# Antibody Fv replacements against acyl carrier protein

The target is acyl carrier protein from Bacillota.

Target sequence: MLAKLKEIIASIMKIDVSGITEASRLKEDLKADSLDKINMLMALEEAYDIEMDEDEALAFKTVGDVVEYLAKEL

Starting Fv, numbered sequentially along each chain: VH: EVKLVESGGGLVQPGGSLKLSCATSGFTFSEFSFYWVRQNSEKRLEWVAFIYRNGKLKFYADIVKGRFTISRDNAKNTLYLQMSRLKSEDTAMYYCTRIVNKRDLLVDPDVEPEDWGQGTLVTVSA VL: DIQMTQTTSSLSASLGDRVTISCRASQDISDILNWYQQKPDGTVKLLIFYADNLVSGVPSRFSGSGSGTDYSLTISNLEQEDIATYFCQQDYSLPLTFGGGTKLEIL

Predicted starting complex, target first:
Amino acid sequence: MLAKLKEIIASIMKIDVSGITEASRLKEDLKADSLDKINMLMALEEAYDIEMDEDEALAFKTVGDVVEYLAKEL
Amino acid sequence: EVKLVESGGGLVQPGGSLKLSCATSGFTFSEFSFYWVRQNSEKRLEWVAFIYRNGKLKFYADIVKGRFTISRDNAKNTLYLQMSRLKSEDTAMYYCTRIVNKRDLLVDPDVEPEDWGQGTLVTVSA
Amino acid sequence: DIQMTQTTSSLSASLGDRVTISCRASQDISDILNWYQQKPDGTVKLLIFYADNLVSGVPSRFSGSGSGTDYSLTISNLEQEDIATYFCQQDYSLPLTFGGGTKLEIL
């Protein structure tokens, strides 16, 4: 789960996957702007075959928040 | 050459409707997401709406929710804004904006930056 | 919603001057800030993204700085073509919001 999530984030942000941890803050550490977060939302929906609530997805602060969300849905 | 041309503006009475178009060329339309942004007579810029490149995800500013609908036709390379129940505060120059991923701009100097059209004027007056 | 404030709405300067335009966010926006130039004919262009990265082709006399809530655009060696209104804009969260603009005039 975490490894797959890191690869998705790294691909969208064009950064090295090794720099991503559950503590990584999406905006402050990864500098994800609004389009980046939307791209992550759409990629996660496709990769995990789920339908995410847009408001909840946009409110995630860390990679760990995304992991917790995915753990509940899977 | 990237080109965006807005049209469909005009004078309309309060409560009326208009549909704006943004015709595009010079790039692969289906690869890009778009904004509508408006500028009022006091020159304040306001984000209005967003549409994702595949058309499946849309966001709206609170002040236009339920009244405006953003859409796109990838076969015609055209972005739309359907406006209903227009109010005087909707009077503005409306711009379409091609969104470019800032990560691409950072790593590849050949990527063209964001482009805005020249705008189409909507005037809502009794 | 994040409010973006440009307290100076109009600024006059001479050719060759150095000018600084300020922008303040109502909260920390982590450098996720853009600067736009709007020419008198209405043409809008992105100058700077991520607070201090110049778009390719923008003259090097333009620079961006700041962090947290306080950001600045500096134009060195002012030229006639720099007559424009300058807007900051945060892309930290939706809704995207713009400063009120700073109109630059040359004496």

All structures and binding effects described here are computed, not measured.

## 1. VH I99A

VH I99, in CDR-H3, only grazes target L35 and is replaced by alanine. The variant is predicted to bind more tightly than the starting design and becomes the reference.

Alanine has equally little contact with L35. Elsewhere, VL Y50 gains a hydrogen bond to the backbone of target K31, while VH Y52 loses one to target N39. These shifts do not clearly explain the gain.

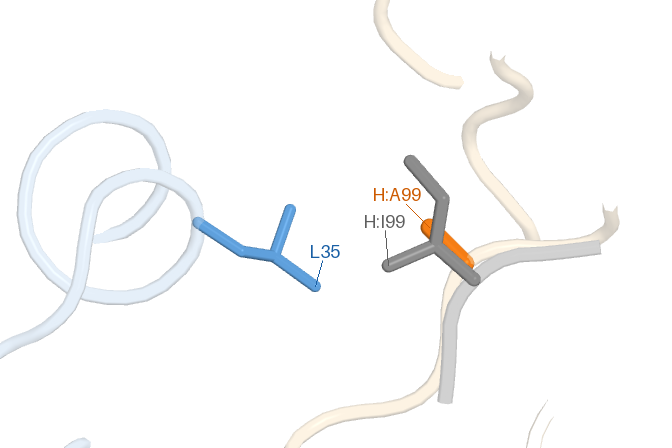
VH I99A beside target L35, with the old side chain in gray, the new one in orange and the target in blue. Here and below, any dashes link polar atoms that lie close in one sampled model; the discussion ignores those that don't recur across predictions.

## 2. VL I29P, I32L and Y92W

In CDR-L1, VL I29 has no stable target contact, and VL I32 lies against target K27, K31 and D33. VL Y92, in CDR-L3, contacts target K27 and hydrogen-bonds to E28. Together the replacements are expected to help, and all three enter the reference.

VL W92 spreads across target L26, K27, A32 and K37, and its backbone hydrogen-bonds to K37. VL L32 keeps K31 and D33, while the backbone of VL D28 now bonds to K27. The larger ring plausibly covers more nonpolar surface, including the lysine stems, but this variant cannot divide the credit.

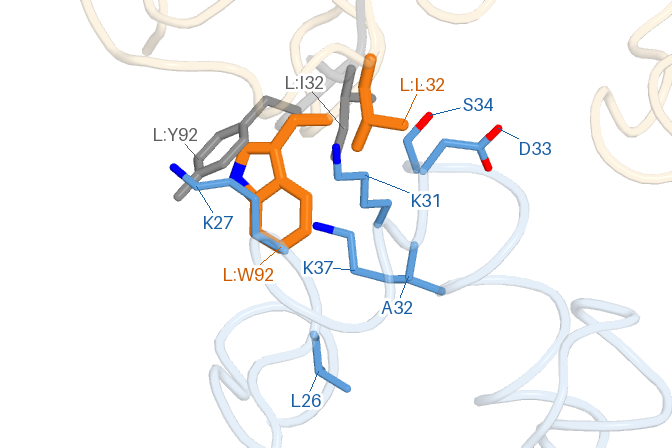
VL Y92W and I32L with target L26, K27, K31, A32, D33 and K37.

## 3. VH R53K with VL L32I and W92Y

VH R53, in CDR-H2, brushes target N39. VL L32 meets target K31 and D33, and VL W92 covers L26, K27, A32 and K37. With these replacements the modelled interaction gets weaker, so the reference stays.

VH K53 makes no lasting contact, and VL I32 keeps the leucine's partners. VL Y92 retains K27 and the backbone bond to K37 but gives up the rest of the patch. That lost coverage is the likeliest cause, although it is not tested alone.

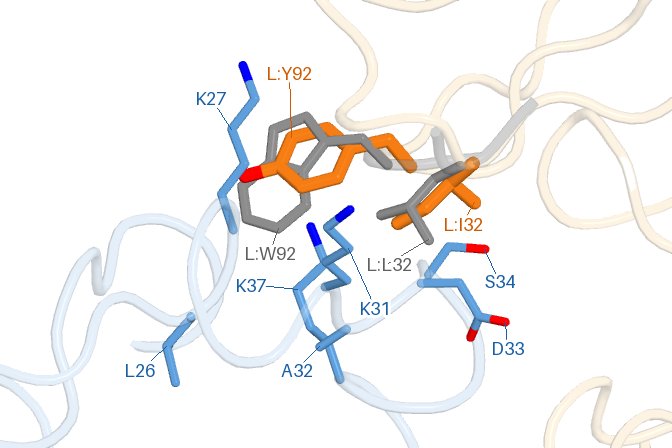
VL W92Y and L32I with target L26, K27, K31, A32, D33 and K37.

## 4. VH R53H and A99I

Both old residues have marginal contacts, VH R53 with target N39 and VH A99 with target L35. Predicted binding is about unchanged, and neither replacement is kept.

VH H53 has no steady partner, and VH I99 still only skims L35. VH Y52 regains its hydrogen bond to N39, while VH R103 loses one to the backbone of target L30. Such small changes may offset one another.

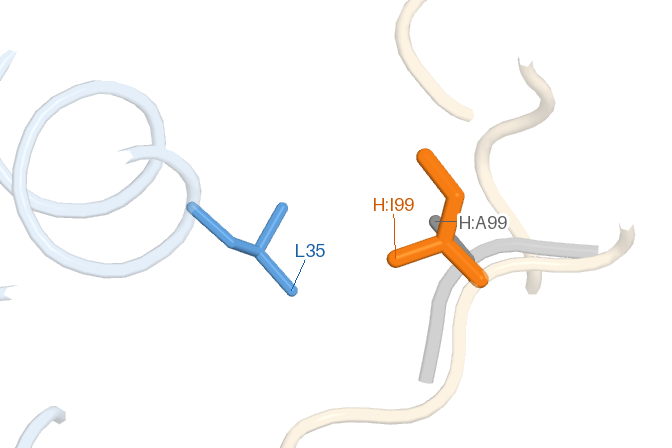
VH A99I next to target L35.

## 5. VH V107E

Glutamate replaces VH V107, a CDR-H3 residue in faint contact with target K14. The variant is expected to bind about as well as the reference, which stays.

VH E107 rests against K14 but forms no salt bridge, and VH R103 loses its bond to the target L30 backbone. Simply placing an acid near this lysine seems to add little, perhaps because water already satisfies both charges.

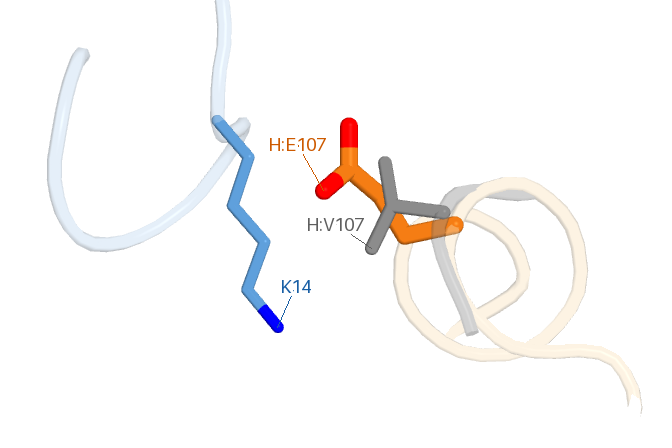
VH V107E next to target K14.

## 6. VH V111G

VH V111, also in CDR-H3, has no persistent contact with the target. Replacing it with glycine is expected neither to help nor to hurt, and valine is retained.

Glycine makes no contact either. VH N101 gains a hydrogen bond to target N39, and VH R103 loses its bond to the target L30 backbone. The valine side chain appears to matter little to the interface.

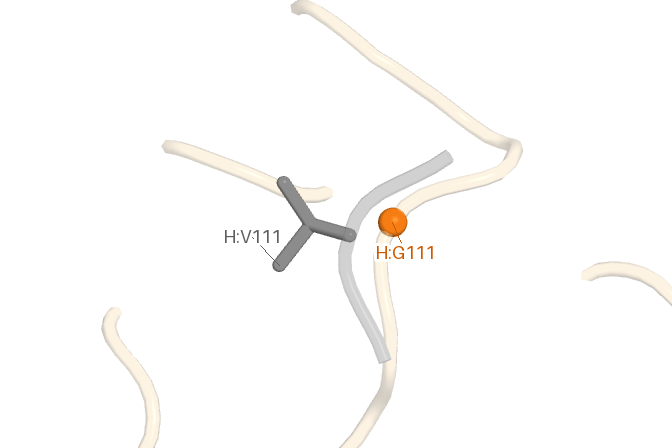
VH V111G, with no target residue near enough to be drawn.

## 7. VH R53Y and L57Y

In CDR-H2, VH R53 lightly touches target N39, and VH L57 sits against target M42 and E54. The variant with both tyrosines is expected to be a stronger binder and becomes the reference.

VH Y57 stretches over target I38, L41, M42, E45 and E54 and hydrogen-bonds to E45, whereas VH Y53 merely brushes M42. Nearby, VH K56 gains a salt bridge to E45 and VH Y52 a hydrogen bond to N39. A ring with a polar tip plausibly suits this hydrophobic helix face and its acidic edge, though the two replacements are not separated.

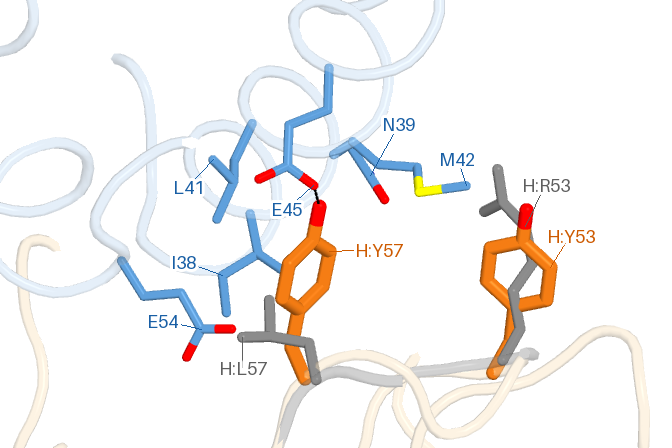
VH L57Y and R53Y with target I38, N39, L41, M42, E45 and E54.

## 8. VH Y52K and Y57F

VH Y52, in CDR-H2, lies on target I38, N39 and M42 and hydrogen-bonds to N39. VH Y57 covers the adjoining patch and bonds to target E45. This pair of replacements is predicted to weaken binding greatly and is dropped.

VH K52 still reaches I38 and M42 and bonds to N39. VH F57 no longer rests on I38 and has no hydroxyl to offer E45. The cost could come from the missing ring at 52, the missing hydroxyl at 57, or both.

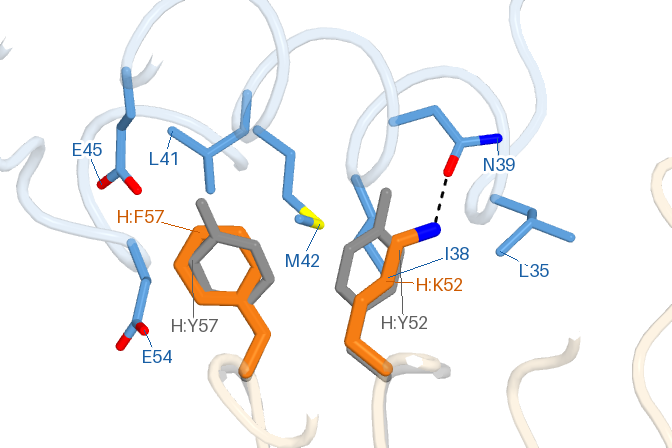
VH Y57F and Y52K with target L35, I38, N39, L41, M42, E45 and E54.

## 9. VH V107I

VH V107, which just reaches target K14 from CDR-H3, becomes the slightly larger isoleucine. The modelled interaction stays about as strong, and the reference is unchanged.

VH I107 makes fuller contact with K14, while VH Y57 slips off target I38. As with glutamate, closer contact with this lysine seems to bring no net benefit.

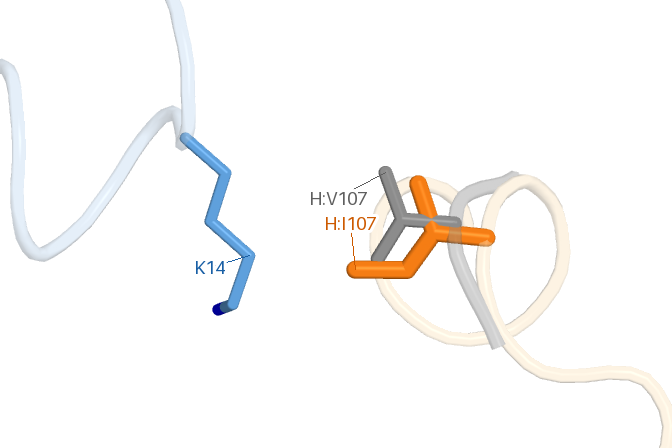
VH V107I next to target K14.

## 10. VH A99I

VH A99, at the fringe of target L35, returns to isoleucine, this time alone. No real change in binding is predicted, and alanine stays.

Contact with L35 remains minimal. VH R103 settles against target D36, and VL S30 loses its backbone bond to target K31. The advantage of alanine in variant 1 therefore seems to depend on the surrounding sequence.

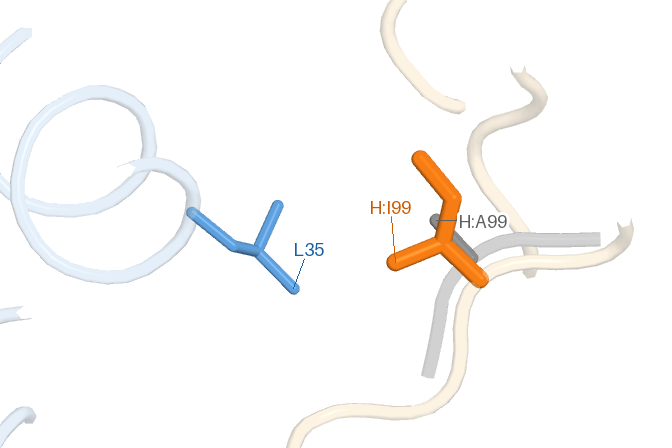
VH A99I beside target L35.

## 11. VH F50W and N54Y

In CDR-H2, VH F50 presses on target L35 and I38, and VH N54 grazes target M42. With both enlarged, the Fv is expected to be a much weaker binder, so the reference stands.

VH W50 keeps L35 and I38 and adds target S34, while VH Y54 finds no steady partner. VL D91 trades its side-chain hydrogen bond to S34 for a backbone one, and VH Y57 leaves I38. Tryptophan may crowd a snug site, although an effect of N54Y cannot be excluded.

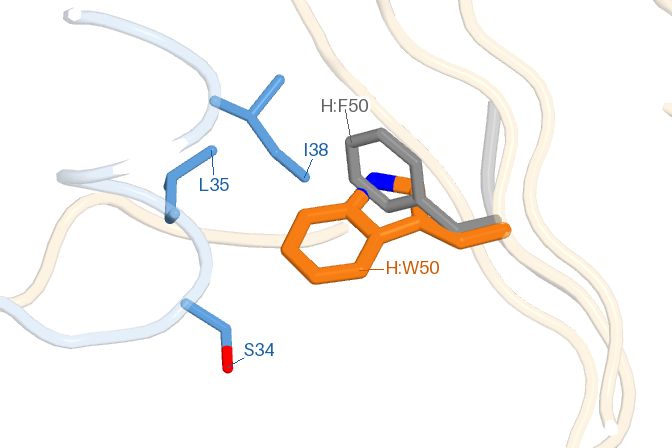
VH F50W with target S34, L35 and I38.

## 12. VH Y57N with VL S93Q

VH Y57 spans target I38, L41, M42, E45 and E54. VL S93, in CDR-L3, has only glancing contact with target S34 and K37. The variant is predicted to bind far more weakly and is set aside.

VH N57 is left touching M42 and hydrogen-bonding to E54. The VH K56 salt bridge to E45 and the VH Y52 bond to target N39 both disappear. Since VL Q93 behaves much like the serine, losing the ring is the more probable cause.

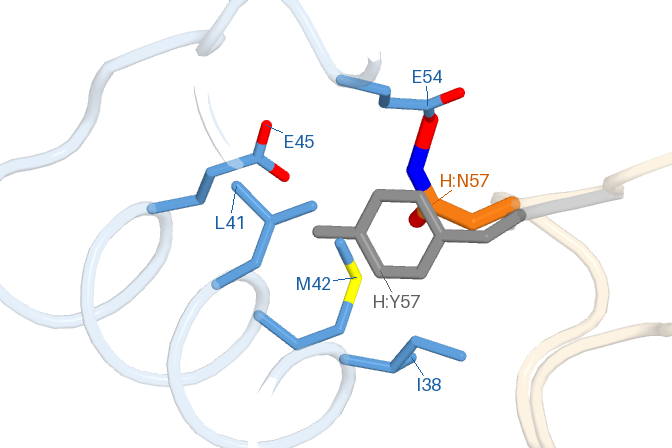
VH Y57N with target I38, L41, M42, E45 and E54.

## 13. VH S33Q with VL S30W and Y50F

VH S33, in CDR-H1, skims target L35. VL S30, in CDR-L1, contacts target K27 and K31, bonding to K31 through its own backbone. VL Y50, in CDR-L2, hydrogen-bonds to target D33. The combination is expected to hurt and is not carried forward.

VH Q33 makes firmer contact with L35. However, VL W30 leaves K31 to lie on target K27 and E28, and VL F50 hardly reaches D33. The lost hydrogen bonds to this target loop may outweigh the added contact, with each replacement's share unknown.

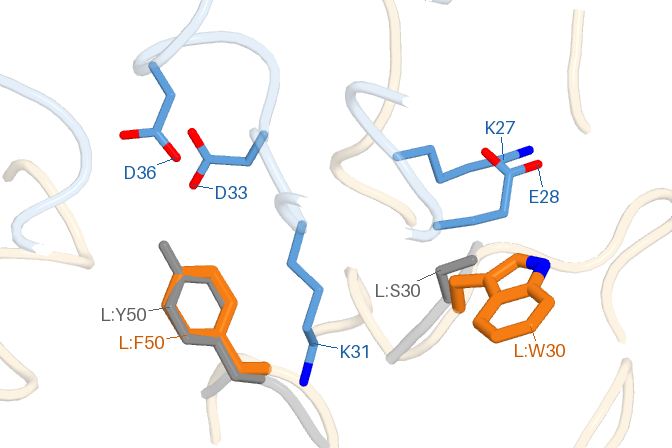
VL S30W and Y50F with target K27, E28, K31, D33 and D36.

## 14. VH Y57L with VL L32F

VH Y57 covers the patch around target M42 and bonds to E45, while VL L32 meets target K31 and D33. After both replacements the modelled interaction gets much weaker, and the reference is kept.

VH L57 holds target I38, L41, M42 and E54 but not E45, which also loses its salt bridge with VH K56. VL F32 keeps the same partners, yet neighbouring VL S30 comes away from K31. Both the release of E45 and extra bulk in CDR-L1 could contribute.

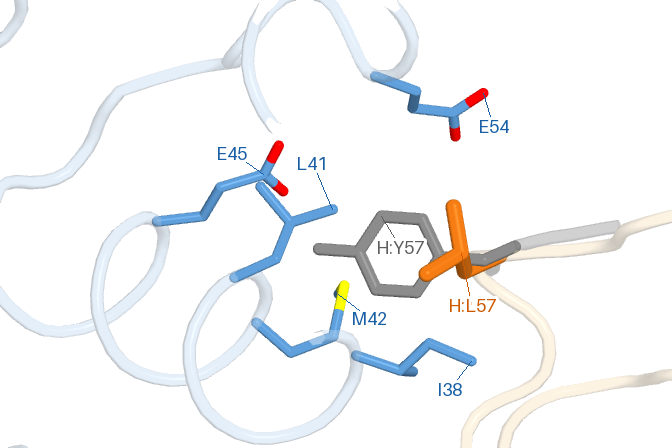
VH Y57L with target I38, L41, M42, E45 and E54.

## 15. VH Y35P and F59L

VH Y35, in CDR-H1, brushes target S34, and VH F59, in CDR-H2, rests on target I38, E54 and L58. These replacements are expected to hurt badly, and neither is adopted.

VH P35 has no stable contact, and VH L59 only grazes E54. Target E45 loses its salt bridge with VH K56 and its packing against VH Y57. Leucine probably fills the ring's space poorly, and proline, lacking a backbone NH, may also disturb the antibody's fold.

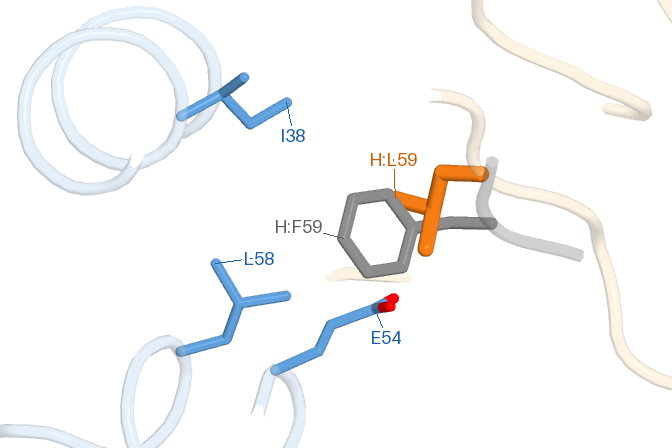
VH F59L with target I38, E54 and L58.

## 16. VL P29I

VL P29, in CDR-L1, has only slight contact with target K27. Restoring isoleucine is predicted to weaken binding, so proline remains.

VL I29 makes no steady contact, and its neighbours shift. VL D28 loses its backbone bond to K27, and VL S30 no longer lies against target K27 and K31, although VL D91 and W92 gain contacts. Proline probably acts indirectly, by holding the loop in a shape that fits the target.

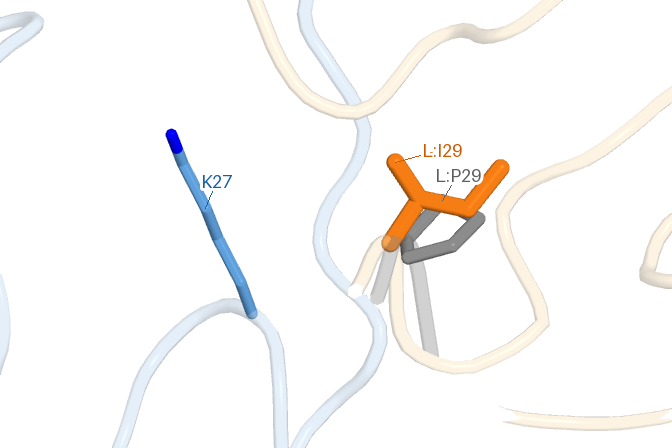
VL P29I near target K27.

## 17. VH Y52N

Asparagine replaces VH Y52, which covers target I38, N39 and M42 and hydrogen-bonds to N39. The result is expected to be a weaker binder, and the reference keeps tyrosine.

VH N52 scarcely reaches M42. VH Y53 moves onto that methionine, while VH Y57 loses I38. Asparagine appears too short to supply either the nonpolar coverage or the bond to N39.

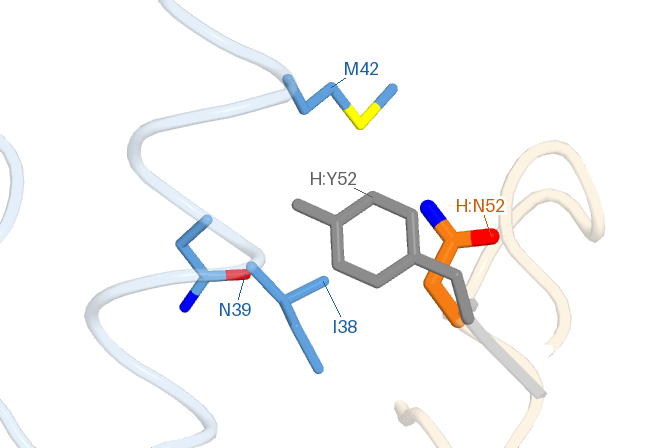
VH Y52N with target I38, N39 and M42.

## 18. VH K56Y, F59L and R103Y

In CDR-H2, VH K56 touches target M42 and forms a salt bridge with E45, and VH F59 lies on I38, E54 and L58. In CDR-H3, VH R103 contacts target M13, bonds to the L30 and K31 backbone and pairs with D36. The variant is predicted to bind much more weakly and is discarded.

VH Y56 has no steady contact, and VH L59 keeps only I38. VH Y103 lies along target M13, K14 and I15 without arginine's polar bonds, and VH Y57 loses E45. The missing charge pairs probably matter, but F59L also appears in variant 15 and may share the blame.

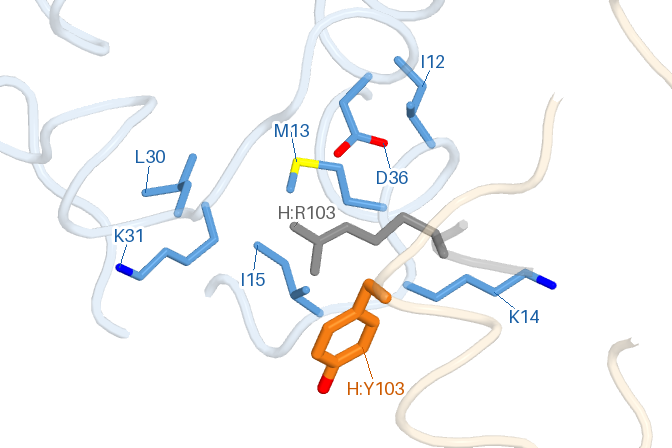
VH R103Y with target I12, M13, K14, I15, L30, K31 and D36.

## The final design and what the predictions favor

The best design is variant 7, which carries VH R53Y, L57Y and I99A with VL I29P, I32L and Y92W. It is predicted to bind far more tightly than the starting Fv, and its interface is modelled with confidence.

Final sequence: VH: EVKLVESGGGLVQPGGSLKLSCATSGFTFSEFSFYWVRQNSEKRLEWVAFIYYNGKYKFYADIVKGRFTISRDNAKNTLYLQMSRLKSEDTAMYYCTRAVNKRDLLVDPDVEPEDWGQGTLVTVSA VL: DIQMTQTTSSLSASLGDRVTISCRASQDPSDLLNWYQQKPDGTVKLLIFYADNLVSGVPSRFSGSGSGTDYSLTISNLEQEDIATYFCQQDWSLPLTFGGGTKLEIL

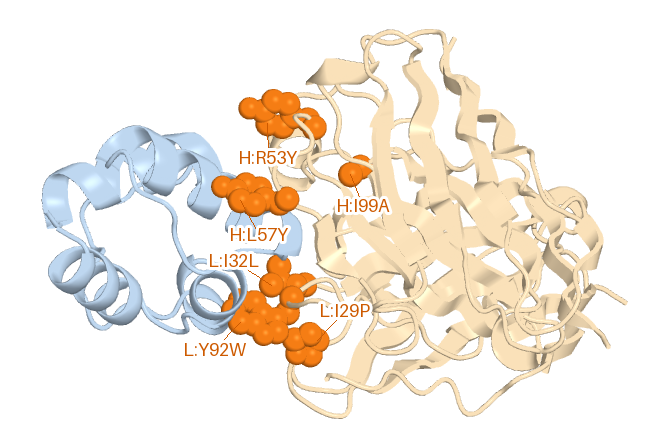
The final complex, with the target in pale blue, the Fv in pale orange and side chains that differ from the start as orange spheres.

On the target helix running through L35, I38, M42 and E45, the predictions favor aromatic side chains from CDR-H2. These are phenylalanine at VH 50 and 59, and tyrosine at VH 52 and 57, where hydroxyls can reach target N39 and E45. Of these, only VH Y52 is tested alone.

Around target L26 to K37, they favor a broad tryptophan at VL 92 and a loop-shaping proline at VL 29, with only the proline isolated by a variant. A small VL S30, an aliphatic VL L32 and the VL Y50 hydroxyl at target D33 complete this side. The modelled charge pairs also look worth keeping: VH K56, R103 and D104 with target E45, D36 and K14 respectively, and VL D31 with target K31.

The replacements tried at VH 107 and 111 make little predicted difference, and VH 99 accepts alanine or isoleucine in the final design. The predictions disfavor variants that strip rings or hydroxyls from the CDR-H2 contacts, give up the bonds to target E45 or D36, put proline at VH 35, or add bulk at VH 50, VL 30 or VL 32, though most of that evidence comes from combined replacements.